The target is a UPF0033 domain-containing protein from Pseudomonadota.

Target sequence: MTATTKTHDMSAMKPQITLDLNGMASPGPLPSLRRTLRSLEEGQVMLLVSDYPSMENDLYVWAKQTNNQLLFIDRTRPKGFGFYILKGDRWPVERSVDVIGHPCPTPVLEANKAIAQVKAGQNIKLISDCKASPIEVNSWVKSTGHKLLGMTEDARGVYRYYIKK

Starting minibinder sequence: GSSPEALAEVLPLLMKLMQHMDSMSRKEIRKLAKKILKKKIGRKFVKQLAKSKSPTARKAARLMKKALA

Here is the predicted structure of the unmutated complex.
């Protein structure tokens, strides 16, 4: 095992379904995306292919508002971009801790307060944009005996950690 | 990045402070503050807590500074 492993596992990003909507006019592909997501289970990934203007920003905003994740943008396609979208969460979540904008070590300190409020066997989700948070989260769970079930990093570098008490 | 060993020492001390600071004496806070600030990463964290949007984090930084004065 290497000392540092990038969190984008390609097998974890294998899409359950691909929706190719290049060339779509107003209002764009979001309605079709929403309909397709209804057929997915929590934690599954879909691929949306689209050349619609401002799609990256629209998708990121939408994903944030609807508890979905824009994980990765494939910019290597001859037409449009490939947007990898994860539906919801891969693990059950009892409590969510949003600490975007908080510098390290605050995210881990707030997570520690939150996890004290849940029962053994329950999970919290920690949402952080601090670049050092992966190292600090690993140190925290090791020192406390909590279990890091997994993590994601979205297309704009926001981390989500799933921690079991 | 941070050294895993220094993090493993400093983070539990900060967590203890954050959890118990309202019931800790000045002497107890001073002891934790000295251990935290002995490490470079601890000094970095205290500076960042002082600038934090979290009132609880700012309070912890203020109490450490006061206890060491």
């Amino acid at each position: 095992m290497t000392a540092t492993t990038k969190t984008h596992d390609m097998s974890a990003m294998k899409p359950q379904i691909t929706l190719d909507l290049n060339g779509m006019a107003s209002p764009g592909p979001l309605p079709s995306l929403r309909r397709t997501l209804r057929s997915l289970e929590e934690g599954q990934v879909m691929l949306l292919v689209s050349d619609y203007p401002s799609m990256e920003n629209d998708l990121y905003v939408w994903a944030k508002q609807t508890n979905n994740q824009l994980l990765f943008i494939d910019r290597t396609r001859p037409k449009g971009f490939g947007f990898y979208i994860l539906k919801g969460d891969r693990w059950p979540v009892e409590r969510s801790v949003d600490v975007i904008g908080h510098p390290c070590p605050t995210p881990v300190l707030e997570a520690n307060k939150a996890i004290a409020q849940v029962k053994a066997g329950q999970n919290i989700k920690l949402i952080s944009d601090c670049k050092a948070s992966p190292i600090e989260v690993n140190s925290w769970v090791k020192s406390t005996g909590h279990k890091l079930l997994g993590m994601t990093e979205d297309a704009r570098g926001v981390y989500r950690y799933y921690i079991k008490k | 990045g941070s050294s895993p060993e220094a993090l493993a020492e400093v983070l539990p001390l900060l967590m203890k402070l954050m959890q118990h600071m309202d019931s800790m004496s000045r002497k107890e806070i001073r002891k934790l503050a000295k251990k935290i600030l002995k490490k470079k990463i601890g000094r970095k964290f205290v500076k960042q807590l002082a600038k934090s949007k979290s009132p609880t984090a700012r309070k912890a930084a203020r109490l450490m500074k006061k206890a060491l004065a």

Every structure and binding outcome here comes from computation, not experiment.

What does Met15Tyr do? In the starting binder, Met15 on helix 1 rests against the target's Leu109, Asn112 and Trp140.

Prediction: The mutant scores below the starting design, which remains the current lead. It cannot be placed reliably on the target; perhaps a rigid ring fits less easily here than flexible methionine.

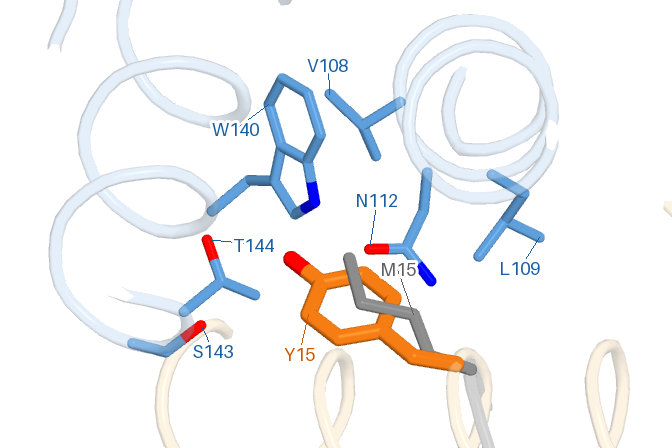
Met15Tyr near target Leu109, Asn112 and Trp140, with the old side chain gray, the new one orange and target residues blue. Each close-up shows one of several predicted models, with close polar atoms joined by dashes; the discussion ignores those that don't recur across predictions.

How about Met15Gln, which offers those same three target residues a polar side chain of similar length?

Prediction: A large predicted loss, with no dependable binding arrangement. An amide is probably a poor substitute for oily methionine beside the target's Leu109 and Trp140.

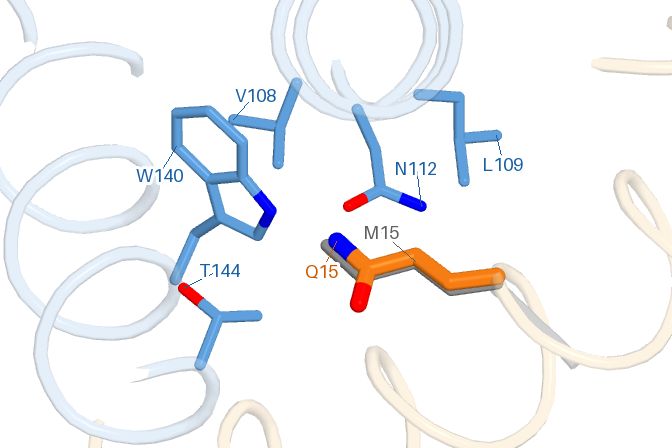
Met15Gln with target Leu109, Asn112 and Trp140.

What happens with Gln48Arg on helix 3, where the binder's glutamine lies against target Pro103?

Prediction: This mutation is predicted to strengthen binding and joins the current lead. Arginine keeps the Pro103 contact and hydrogen-bonds to the backbone of target Cys104, while binder Leu11 picks up target Val108. Arginine's long reach to that backbone likely helps.

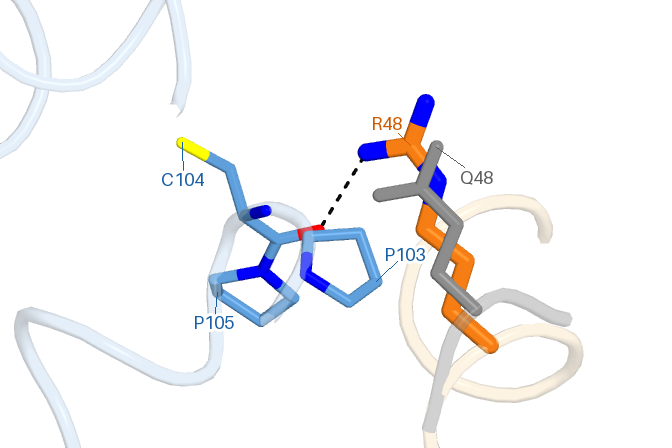
Gln48Arg with target Pro103, Cys104 and Pro105.

How does Gln19His fare? The binder's Gln19, on helix 1, only grazes target Asn112 and Ala116.

Prediction: It scores below the current lead. Histidine makes no lasting contact with the target, though the original contacts are too faint to explain the drop clearly.

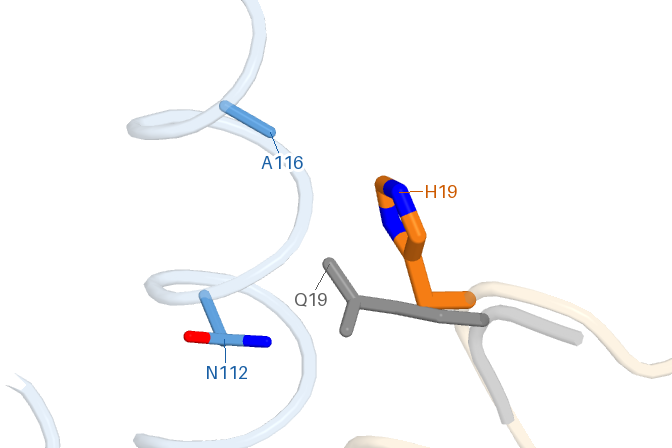
Gln19His with target Asn112 and Ala116.

What comes of Leu7Asn, at a helix 1 position that nestles against target Ile135, Glu136 and Ser139?

Prediction: Binding is predicted to weaken sharply. Asparagine only brushes those residues, suggesting that this patch needs the nonpolar surface leucine supplies.

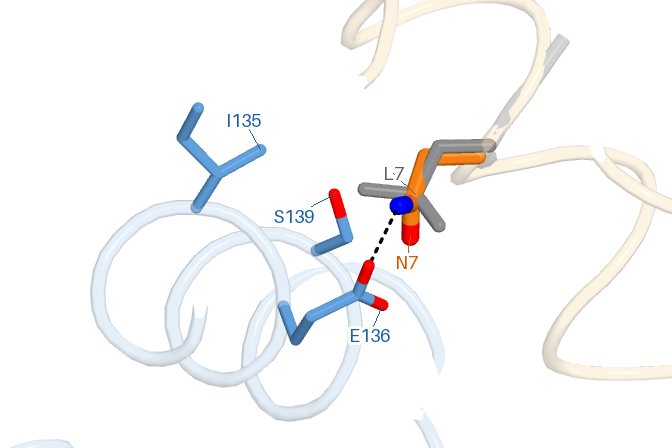
Leu7Asn with target Ile135, Glu136 and Ser139.

What do Lys39His and Thr56Asp do together? The binder's Lys39 sits in a loop without a consistent target partner, while Thr56 on helix 4 skims target Lys113.

Prediction: The pair brings a predicted gain, and both mutations enter the current lead. Asp56 forms a salt bridge with Lys113, and His39 still has no regular partner. Binder Leu11 and Met18 lose their respective contacts with target Val108 and Leu109. The new charge pair is a plausible explanation, but neither mutation is tested alone.

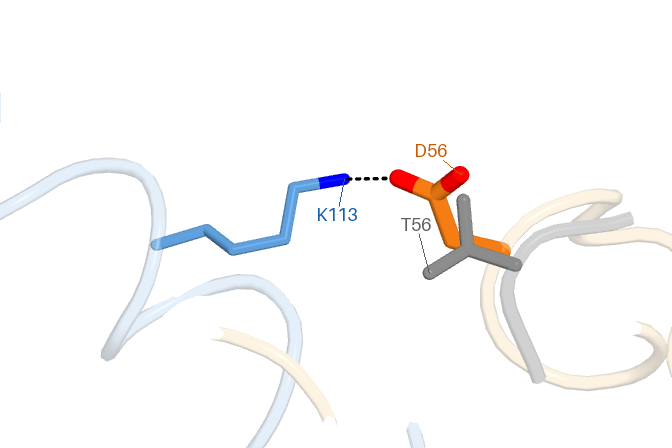
Thr56Asp with target Lys113.

What is the effect of Leu11Phe? The binder's Leu11, on helix 1, leans on target Glu136.

Prediction: The mutant scores far below the current lead. Phenylalanine touches target Val108, Glu136 and Ser139, while binder Met18, Phe45 and Lys53 gain contacts with target Leu109, Glu136 and His102, respectively. These additions do not explain the loss, though the larger ring may force a less comfortable fit.

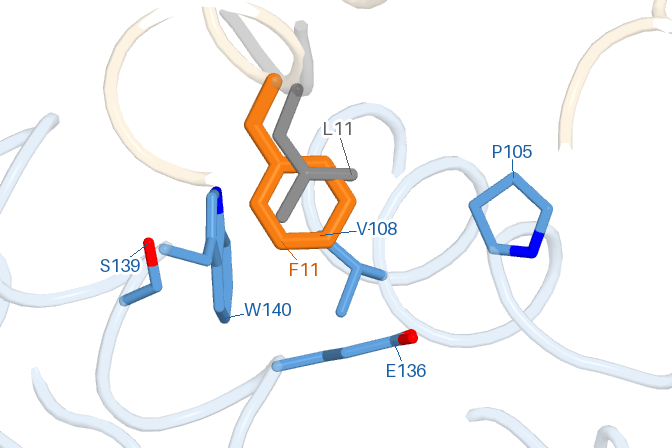
Leu11Phe with target Val108, Glu136, Ser139 and Trp140.

How does Met15Tyr behave in the current lead, where the methionine lies against target Asn112 and Trp140?

Prediction: The result is a large predicted loss. Tyrosine keeps both partners and adds target Val108, Leu109 and Thr144; binder Met18 and Arg48 also regain target Leu109 and Pro103. However, binder Leu7 loses target Ile135 and Ser139, so accommodating the ring may shift helix 1 at that residue's expense.

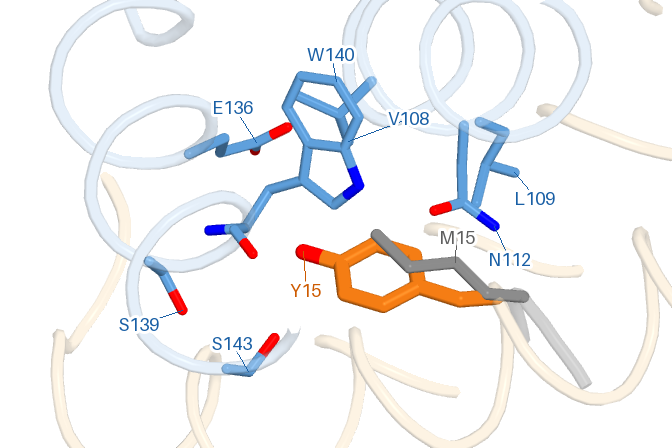
Met15Tyr with target Val108, Leu109, Asn112 and Trp140.

What about Pro12Met, where the binder's helix 1 proline just reaches target Ser143?

Prediction: This mutant scores above the current lead and takes its place. Methionine settles against Ser143, probably because it reaches farther. Removing proline may also steady the helix by restoring a backbone hydrogen-bond donor.

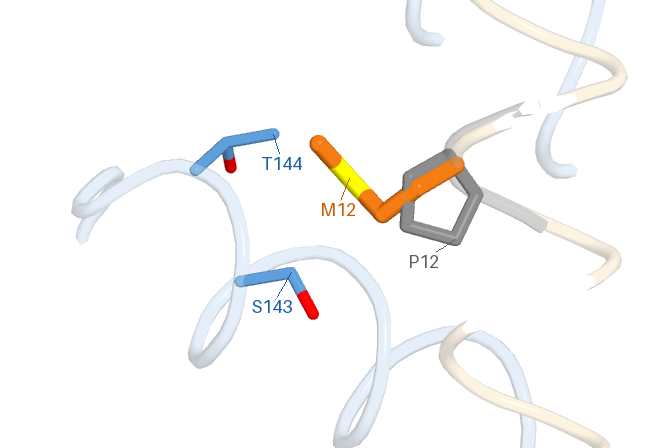
Pro12Met with target Ser143 and Thr144.

What does Leu14Lys change? The binder's Leu14, on helix 1, has only glancing contact with target Pro105 and Leu109.

Prediction: It is predicted to weaken binding greatly, and its placement on the target is uncertain. A charge may be unwelcome beside these nonpolar residues, or the leucine may support the binder's own fold.

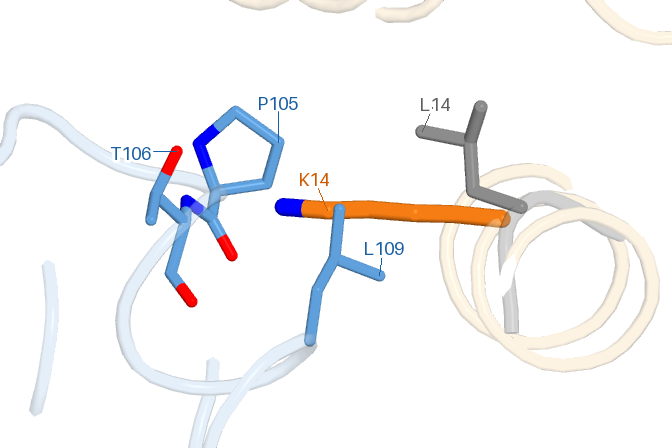
Leu14Lys laid onto the earlier design's pose, with target Pro105, Thr106 and Leu109.

How do Met15Asp and Lys53Asp fare as a pair? Binder Met15 rests on target Asn112 and Trp140, while the loop residue Lys53 lightly touches target His102.

Prediction: They score far below the current lead, and no trustworthy arrangement emerges. A short, charged residue at position 15 would plausibly spoil the packing, in keeping with the glutamine result, but the two mutations' effects cannot be separated.

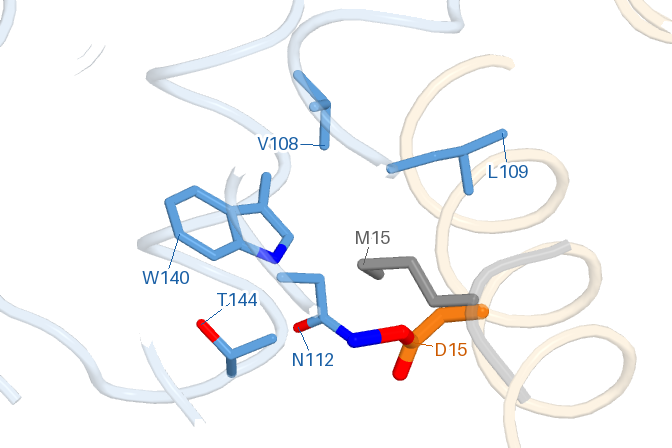
Met15Asp with target Leu109, Asn112 and Trp140.

What happens when Phe45Trp and Leu49Met change helix 3 together? Binder Phe45 covers target Cys104 and Pro105, and Leu49 meets Pro105 and Leu109.

Prediction: A steep predicted loss follows. Trp45 keeps Pro105 but trades Cys104 for target Glu136, Met49 retains leucine's partners, and binder Leu11 gains target Val108. Tryptophan's bulk or methionine's flexibility could be costly, but the contacts do not settle which.

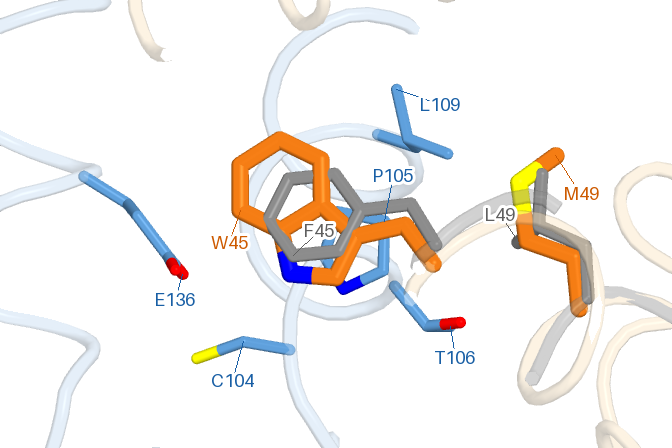
Phe45Trp and Leu49Met with target Cys104, Pro105, Leu109 and Glu136.

What does Leu11Phe do now that its neighbor is Met12? The binder's Leu11 still sits against target Glu136.

Prediction: Once more it scores far below the current lead. The ring reaches target Pro105, Val108, Glu136 and Ser139, and binder Lys53 gains target His102. The same outcome in two backgrounds suggests that the ring's shape suits this site poorly, despite its wider contact.

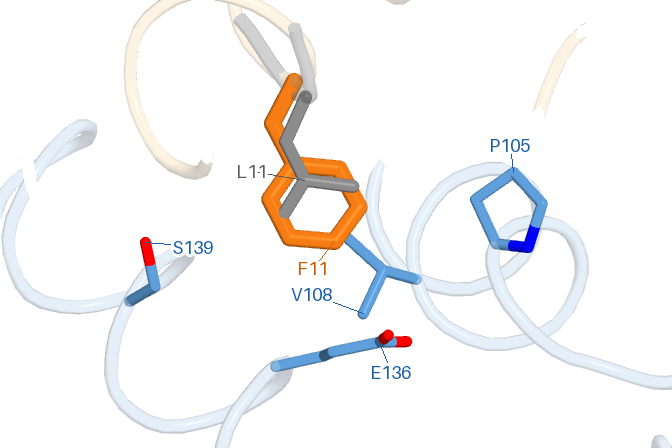
Leu11Phe with target Pro105, Val108, Glu136 and Ser139.

How about Phe45Met, replacing the binder's ring over target Cys104 and Pro105 with a flexible chain?

Prediction: Predicted binding is essentially unchanged, and the current lead keeps Phe45. Methionine contacts target Pro105 and Glu136. Binder Ser52 gains a hydrogen bond to target Thr106 while Leu7 loses Glu136, changes that may cancel out. Since the Cys104 contact disappears here too, its loss alone is unlikely to explain the result for Phe45Trp with Leu49Met.

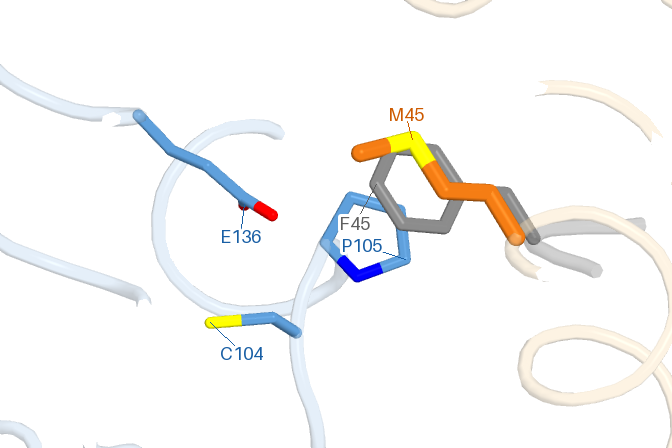
Phe45Met with target Cys104, Pro105 and Glu136.

What is the effect of Met12Leu, where the binder's methionine rests on target Ser143?

Prediction: The mutant scores about level with the current lead, so Met12 stays. Leucine also lies against Ser143, suggesting that either helix-friendly, nonpolar residue can do the job.

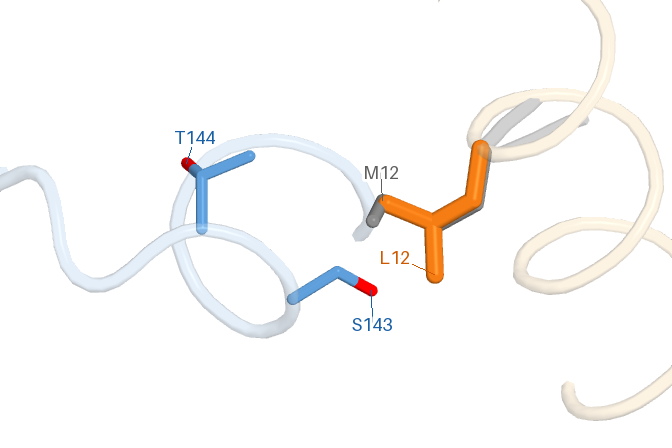
Met12Leu with target Ser143 and Thr144.

What do Leu11Tyr and Leu14Val do together on helix 1? Binder Leu11 contacts target Glu136, while Leu14 grazes target Pro105 and Leu109.

Prediction: The pair is predicted to weaken binding severely and yields no reliable placement. Tyrosine may share phenylalanine's difficulty at position 11, and valine favors helices less than leucine does, but neither can be singled out.

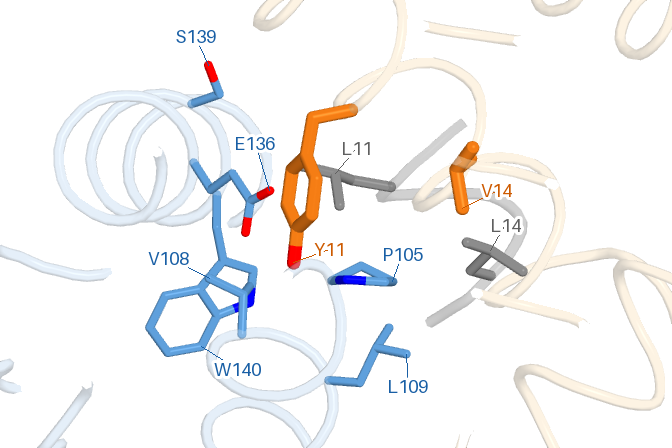
Leu11Tyr and Leu14Val with target Pro105, Val108, Leu109 and Glu136.

The best design overall carries Pro12Met, Lys39His, Gln48Arg and Thr56Asp. It scores far above the starting design, and its interface is predicted with confidence.

Final sequence: GSSPEALAEVLMLLMKLMQHMDSMSRKEIRKLAKKILKHKIGRKFVKRLAKSKSPDARKAARLMKKALA

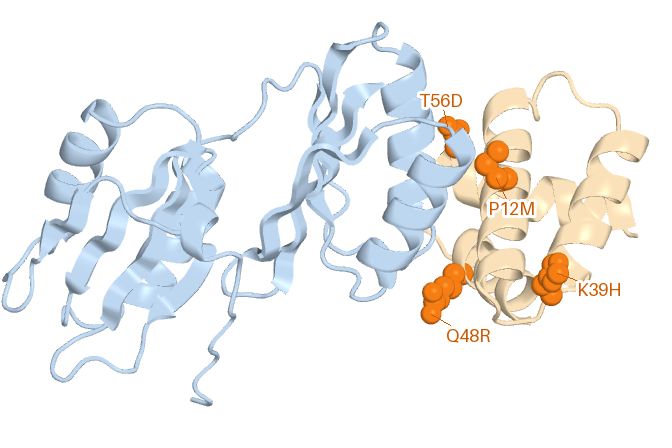
The final complex, with the target pale blue, the binder pale orange and side chains that differ from the start shown as orange spheres.

So what does this target want from a binder? The predictions favor a nonpolar, nonaromatic face on helix 1: Leu7 against target Glu136 and Ser139, Leu11 against Glu136, methionine or leucine at position 12 against Ser143, and Met15 against Asn112 and Trp140. On helix 3, they favor hydrophobic cover for target Pro105, supplied by phenylalanine or methionine at position 45 and by Leu49, which also meets target Leu109.

Around that core, the favored design has well-placed polar partners. Binder Arg48 hydrogen-bonds to the backbone of target Cys104, and the unmutated Ser54 to target Glu110. Binder Asp56 pairs with target Lys113, although its predicted gain is seen only alongside Lys39His.

The predictions argue against aromatic rings at binder positions 11 and 15, even when they add contacts, and against polar or charged replacements at 7, 14 and 15. They also disfavor His19 and the combination of Trp45 with Met49. Even residues that hardly reach the target, such as the binder's Leu14 and Gln19, deserve care before they are changed.